Biochemist: The target is a macro domain-containing protein from Pseudomonadota, possibly just one domain of it, and the binder is a nanobody.

Target sequence: MPVFVFGSNTAGRHGKGAALFARQQHGAIHGQGEGLQGNAYAIPTKGQRPDRSLFTLPLEQIRAGVDRFLAFAASRPDIQFEVTPIGCGLAGYKHAEIAPMFEDAPANCHLPAEFLTFGSVVADRIAAPAIRFPRR

Starting nanobody: EVQLAESGGGLVEPGGSLRLSCAASGRDFYEFYMGWGRQAPGKQRELVATISRFDFTNYVDSVKGRFTISRDNAKNTVYLQMNSLKPEDTAVYYCNAFRFGGGADDYDSWGQGTQVTVSS

Structure prediction before any mutation:
């Protein structure tokens, strides 16, 4: 069963949109803002202020979370991942701003059609796995 | 906009089977997550089966092994095969179409529902 990859807030408040769906249908864990949880994987796209209000993370921070996800996916070729257009819902970024982050996604990542339409690189299946290291 | 029309409901004995169909109209059916929800009297609506745009399926525990969701993108149709029906499966069943992460294009659409009654 493929892992559902969704955009989260750093506090793990899975209350709306894809995060709520992940909690209700894929076992996402309240309070866990990033990483594998149940049959879901959270990539942070929003942060939480001390007053508990949410804000959209800068693209550089989202890219860092995407890079961590892609490294995890490359290390687990036994797992299939279903990727949603993270950052493009409640966080408010356009597909063209997020899609390039997935340029080198390994073959076990099923990318959303919205990313392919806006110039995303489709992950190819190759004999040697591609491993991306985190960027600064 | 996506419009959804369910069919195939009815009265069935415990242990019986029904096949629900949902005809979807609108552009880009293949881009949607599709699902079946149900609402029993006095209860909140719950999604019981979903199928992604990549044909990955998910089920709640109460229907696993008994219900099968499928889609036919050529016919813009979603199906729910319901086997080994129990009285607790009695509900109005709703087809659902949803899309995540599209900015202003995010939405959640439900059909009008079809009654399933499991009674001896």
């Amino acid at each position: 069963m493929p892992v559902f990859v969704f955009g989260s807030n750093t506090a793990g408040r899975h209350g709306k949109g894809a995060a709520l769906f992940a909690r209700q249908q894929h076992g996402a864990i309240h309070g866990q803002g990033e990483g594998l949880q149940g049959n879901a994987y959270a990539i942070p796209t929003k942060g939480q202020r001390p007053d508990r209000s949410l804000f959209t993370l800068p693209l550089e921070q989202i890219r860092a979370g995407v890079d961590r996800f892609l490294a995890f996916a490359a290390s687990r070729p036994d797992i299939q991942f279903e990727v949603t257009p993270i950052g493009c819902g409640l966080a408010g970024y356009k597909h063209a701003e997020i899609a390039p982050m997935f340029e080198d996604a390994p073959a076990n990542c099923h990318l959303p059609a919205e990313f392919l339409t806006f110039g995303s690189v489709v992950a190819d299946r190759i004999a040697a796995p591609a491993i991306r290291f985190p960027r600064r | 906009e996506v419009q959804l029309a369910e069919s195939g409901g009815g009265l069935v004995e415990p242990g019986g089977s029904l096949r629900l169909s949902c005809a979807a109209s609108g552009r880009d059916f293949y881009e949607f997550y599709m699902g079946w929800g149900r609402q029993a009297p006095g209860k909140q609506r719950e999604l019981v089966a979903t199928i992604s745009r990549f044909d990955f399926t998910n089920y709640v525990d109460s229907v696993k092994g008994r219900f099968t969701i499928s889609r036919d993108n050529a016919k813009n149709t979603v199906y729910l095969q319901m086997n080994s029906l129990k009285p607790e499966d009695t509900a109005v069943y709703y087809c659902n179409a949803f899309r995540f992460g599209g900015g202003a294009d995010d939405y959640d659409s439900w059909g009008q529902g079809t009654q399933v009654t499991v009674s001896s």

Where is the site?

Structural biologist: It spans the target's strand residues F4 and E82, helical residues including F21, Q25, H26 and E114, and loops bearing C88 and H110. Numbering runs sequentially along each chain, without an antibody scheme. Every structure and outcome here is computed, and none is measured.

Biochemist: Take Y33F, in the binder's CDR1. Y33 packs against the target's F4 and E82 and hydrogen-bonds to E82. Is predicted binding improved over the starting design?

Structural biologist: No, it is about level, so the starting design remains the incumbent, our best so far. F33 keeps both packing partners and adds F21, which may offset losing the hydroxyl's bond.

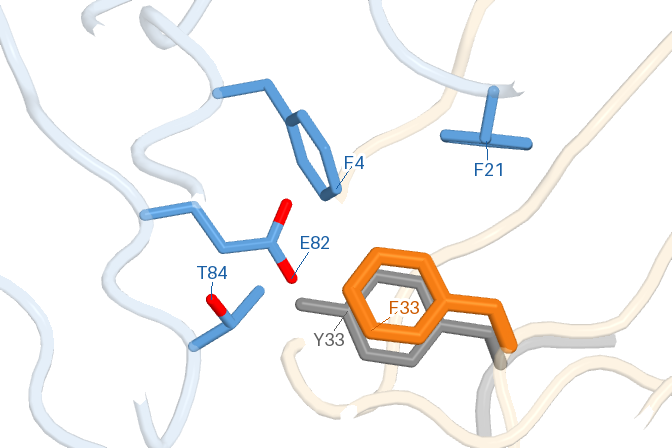
Y33F beside the target's F4, F21, E82 and T84, with the old side chain gray, the new one orange and target residues blue. Throughout, dashed lines are the polar contacts of just the one model drawn; the description keeps to bonds found in a majority of the models.

Biochemist: In CDR3, F98 rests against the target's F21. Is the predicted effect of F98I on affinity positive, negative or null?

Structural biologist: Positive, and F98I joins the incumbent. I98 meets the same F21, so the contacts alone don't explain the gain. A compact, branched hydrophobe may fit that ring better.

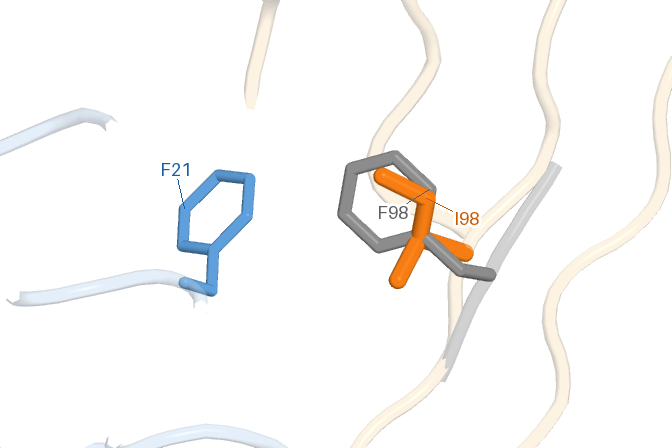
F98I beside the target's F21.

Biochemist: R53 in CDR2 packs against the target's P112 and forms a salt bridge with E114. Briefly: R53P and predicted binding?

Structural biologist: It improves, and R53P is carried forward. P53 makes no lasting target contact, although the binder's Y30 now reaches the target's F133. Proline restricts the backbone, so it may steady CDR2 enough to outweigh the lost salt bridge.

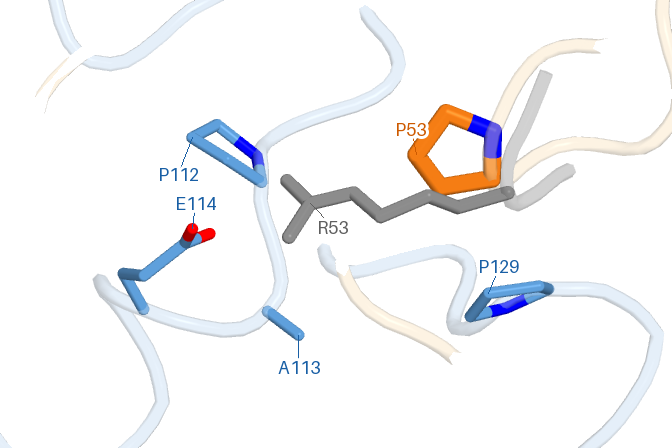
R53P with the target's P112, A113, E114 and P129.

Biochemist: T50, also in CDR2, lies against the target's F21. Is T50K a predicted improvement or a regression?

Structural biologist: A regression, so T50 stays. K50 still touches F21 and the binder's F54 gains P112, but Y33 loses its F21 contact and its bond to E82, and Y30 leaves F133. A long, charged side chain probably disturbs the packing around F21.

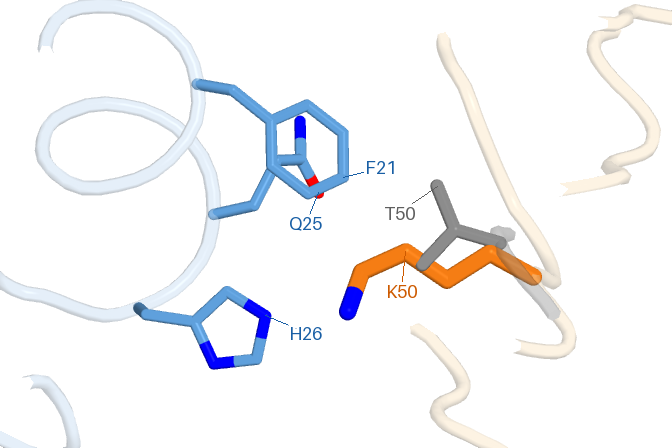
T50K with the target's F21, Q25 and H26.

Biochemist: G102 in CDR3 only grazes the target's C88 and H95. Can G102V be regarded as beneficial in the predictions?

Structural biologist: No, it is inconsequential and is not kept. V102 merely brushes C88 and E114. Elsewhere the binder's R99 forms a salt bridge with E114, and L47 and D106 hydrogen-bond to Q25 and A18, while Y30 loses F133. Those shifts bring no net advantage.

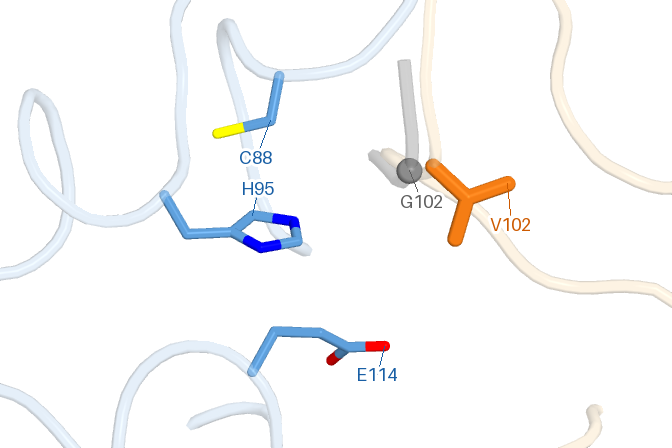
G102V with the target's C88, H95 and E114.

Biochemist: S52 in CDR2 hydrogen-bonds to the target's E82. Is S52L a predicted upgrade?

Structural biologist: No, a large downgrade, and it is dropped. No reliable binding arrangement emerges, so there are no new contacts to describe. Leucine may be too bulky and greasy for a spot beside a carboxylate.

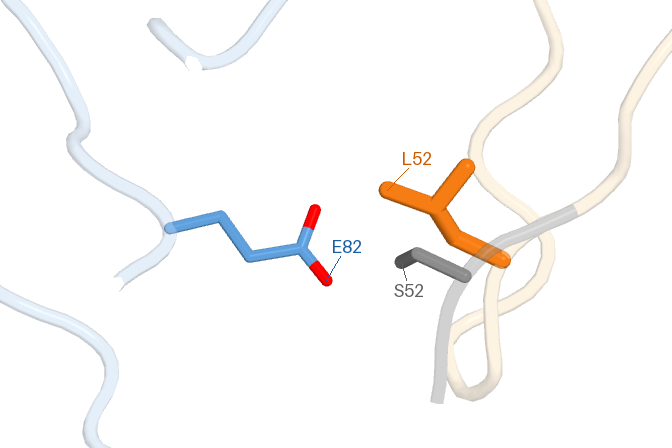
S52L with the target's E82.

Biochemist: N58 in CDR2 hydrogen-bonds to the backbone of the target's Q25 and leans on H26. Does N58S improve predicted binding over the incumbent?

Structural biologist: No, it declines, so N58 stays. S58 makes only a glancing contact with the target's M1. The binder's L47 also loses F21 and Q25, and Y30 loses F133. Serine is probably too short to hold the helix as asparagine's amide does.

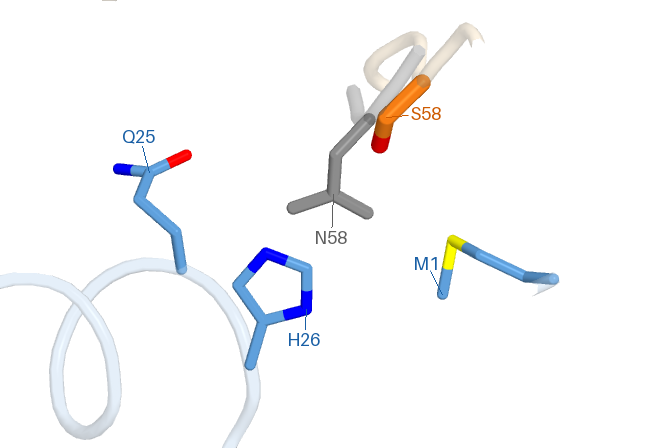
N58S with the target's M1, Q25 and H26.

Biochemist: S52G removes the side chain that bonds to the target's E82. Is its predicted effect positive, negative or null?

Structural biologist: Null, and the incumbent stands. G52 hardly reaches E82, and the binder's F54, L47 and Y30 lose contacts with E82, F21 and F133, respectively. Serine's hydrogen bond thus seems dispensable, which points to bulk as leucine's problem.

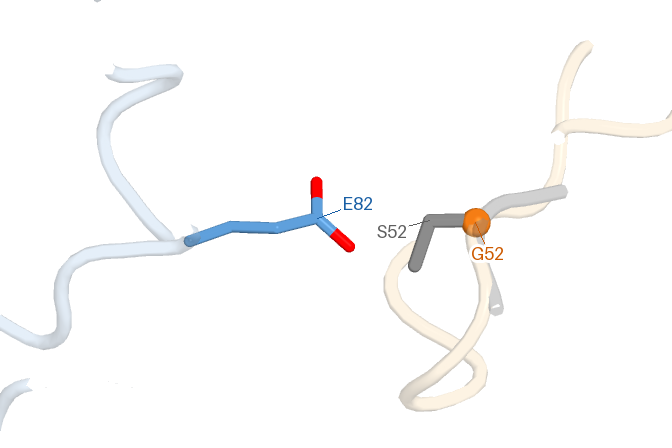
S52G with the target's E82.

Biochemist: S52Y puts a hydroxyl-bearing ring in place of that serine and its bond to E82. What happens to predicted binding?

Structural biologist: It is impaired, so S52 remains. Y52 packs against the target's F21 and H26 and hydrogen-bonds to H26, while the binder's G103 loses its backbone bond with C88. Bulk again seems unwelcome, though the new contacts may explain why tyrosine costs less than leucine.

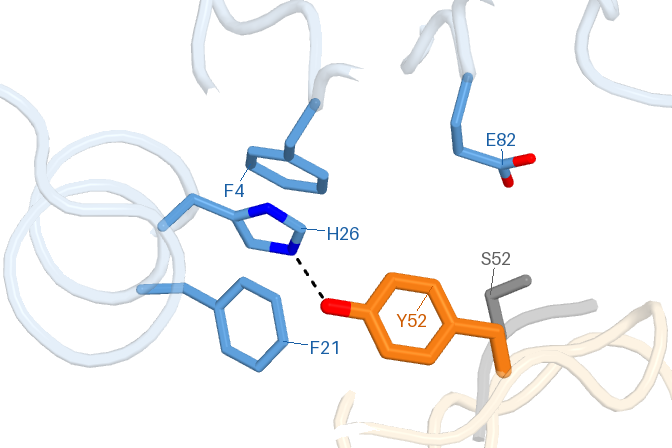
S52Y with the target's F4, F21, H26 and E82.

Biochemist: F54 in CDR2 packs against the target's E82, H110 and L111. Is F54H a predicted improvement or a regression?

Structural biologist: An improvement, and it becomes the incumbent. H54 still lies against H110 and now hydrogen-bonds to E82 and the backbone of L111, though the binder's Y30 loses F133. Histidine keeps a flat ring while offering nitrogens to polar groups that phenylalanine could only cover, which likely explains the gain.

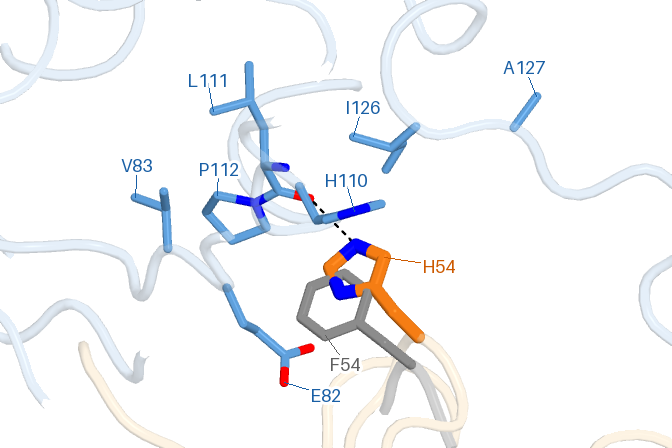
F54H with target residues including E82, H110, L111 and P112.

Biochemist: Now Y33F on this incumbent, where Y33 touches the target's F4, F21 and E82 and hydrogen-bonds to E82. Is it predicted to be beneficial?

Structural biologist: Yes, this time it is, and it is kept. F33 packs against F4, E82 and T84. The binder's S52 and H54 gain packing with E82 and L111, and D106 bonds to A18's backbone. Perhaps H54's bond to E82 makes the tyrosine hydroxyl redundant, but F98I and R53P have also arrived since the earlier comparison.

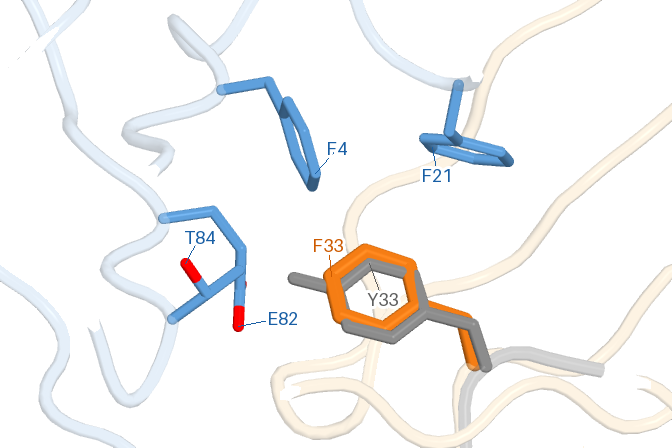
Y33F in the H54-containing binder, with the target's F4, F21, E82 and T84.

Biochemist: A104 in CDR3 just skims the target's G89 and L90. Is A104S a predicted upgrade?

Structural biologist: No, more of a sidegrade, so A104 stays. S104 only skims G89, and its hydroxyl apparently finds no partner at this edge of the interface.

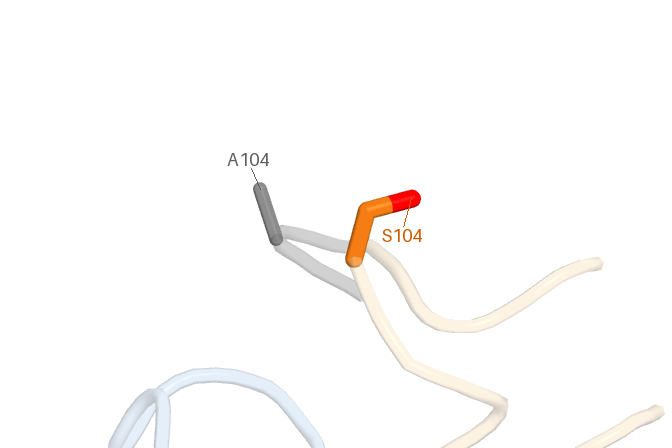
A104S, with the old binder laid onto the new pose and no target residue near enough to draw.

Biochemist: F100 in CDR3 nestles among the target's F4, G17, A18, F21 and T84. Compared with the incumbent, does F100Y improve predicted binding?

Structural biologist: No, it falls sharply, and the substitution is discarded. The prediction settles on no trustworthy complex. I infer a snug, largely nonpolar pocket with no room or partner for an added hydroxyl.

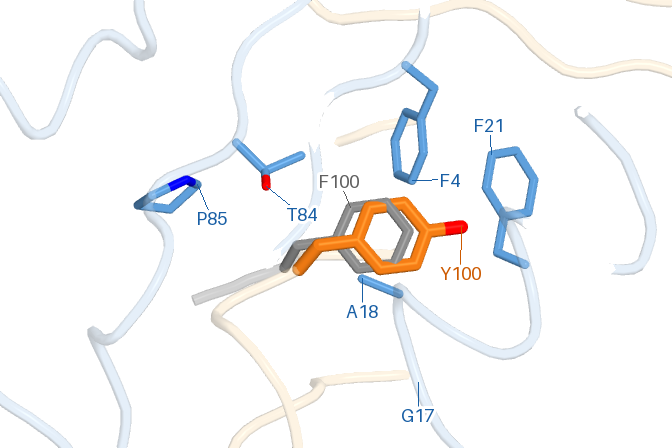
F100Y with the target's F4, G17, A18, F21, T84 and P85.

Biochemist: F100L gives those same target residues a smaller, aliphatic neighbor. Is the expected effect on affinity positive, negative or null?

Structural biologist: Strongly negative, so F100 stays. L100 retains only F4 and A18, while the binder's T50 loses F21 and H54 loses its packing against L111. Together with the tyrosine result, this suggests the pocket needs phenylalanine's shape as well as its hydrophobicity.

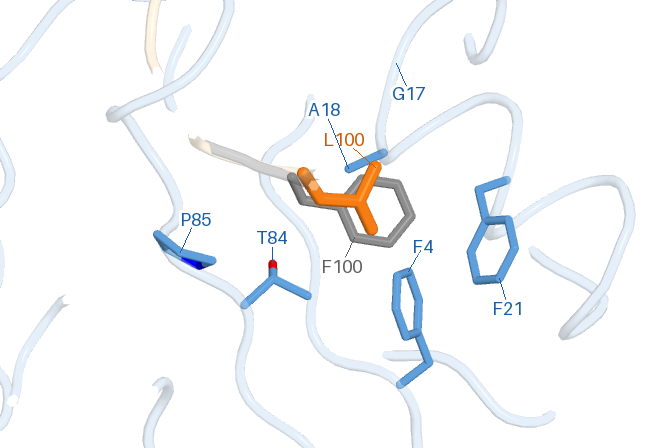
F100L with the target's F4, G17, A18, F21, T84 and P85.

Biochemist: D28 in CDR1 has no persistent contact with the target. Briefly: D28G and predicted binding?

Structural biologist: No real effect, and it is not adopted. G28 also stays clear of the target. The binder's R99 gains the E114 salt bridge and H54 loses its L111 packing, but position 28 itself seems to contribute little.

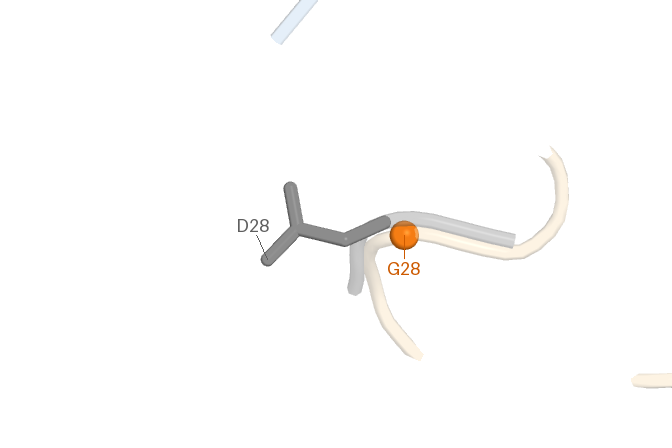
D28G, with no target residue near enough to draw.

Biochemist: In CDR1, Y30 packs against the target's A113, and E31 against E114, close to its like charge. Is Y30S+E31D a predicted improvement or a regression?

Structural biologist: An improvement, and both substitutions are kept. S30 has no stable contact and D31 only brushes A113. The binder's R99 pairs with E114, while H54's packing against L111 and D106's bond to A18 go. Shorter aspartate may ease repulsion from E114, but neither substitution appears alone, so neither can take the credit. The R99 salt bridge also shows up in designs with no predicted gain.

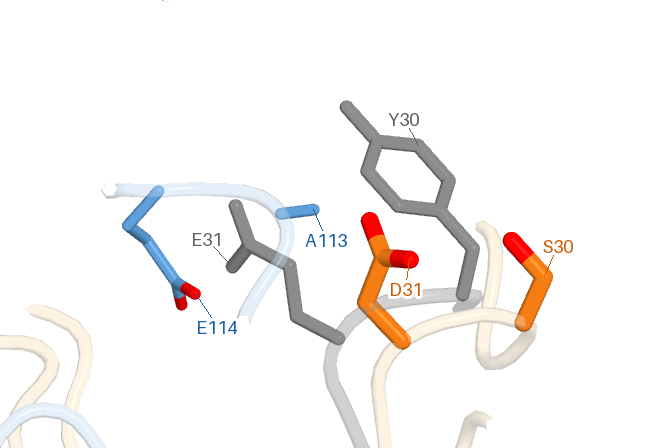
Y30S+E31D with the target's A113 and E114.

Biochemist: Which design is best overall?

Structural biologist: That one, carrying Y30S+E31D+Y33F+R53P+F54H+F98I. It is predicted to bind far better than the start, and its interface is modelled with confidence.

Final nanobody: EVQLAESGGGLVEPGGSLRLSCAASGRDFSDFFMGWGRQAPGKQRELVATISPHDFTNYVDSVKGRFTISRDNAKNTVYLQMNSLKPEDTAVYYCNAIRFGGGADDYDSWGQGTQVTVSS

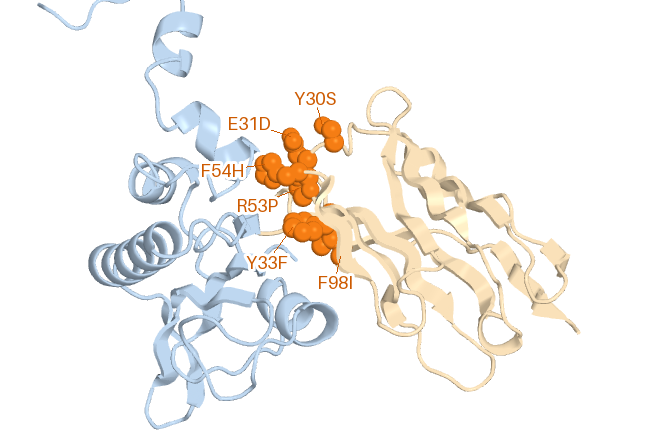
The whole final complex, with the target pale blue, the binder pale orange and side chains that differ from the start as orange spheres.

Biochemist: So what does this target want from a binder?

Structural biologist: The predictions favor a nonpolar core around the target's F4 and F21. The binder's F100 is central, supported by phenylalanine at 33 in this background, isoleucine at 98, threonine at 50 and the framework's L47.

Around that core, they favor histidine at 54 to bond with the target's E82 and L111, a small residue at 52, proline at 53, and asparagine at 58 to reach Q25. The binder's F56 covers the target's P2, Q80, E82 and H110, while the backbones of G101 and G103 bond to H95 and C88, though none of those binder positions is varied here. Near the target's E114, they favor S30 and D31 as a pair, with R99 supplying the opposite charge.

The predictions argue against tyrosine or leucine at 100, bulk at 52, lysine at 50 and shortening N58 to serine. The substitutions at peripheral positions 28, 102 and 104 make little predicted difference.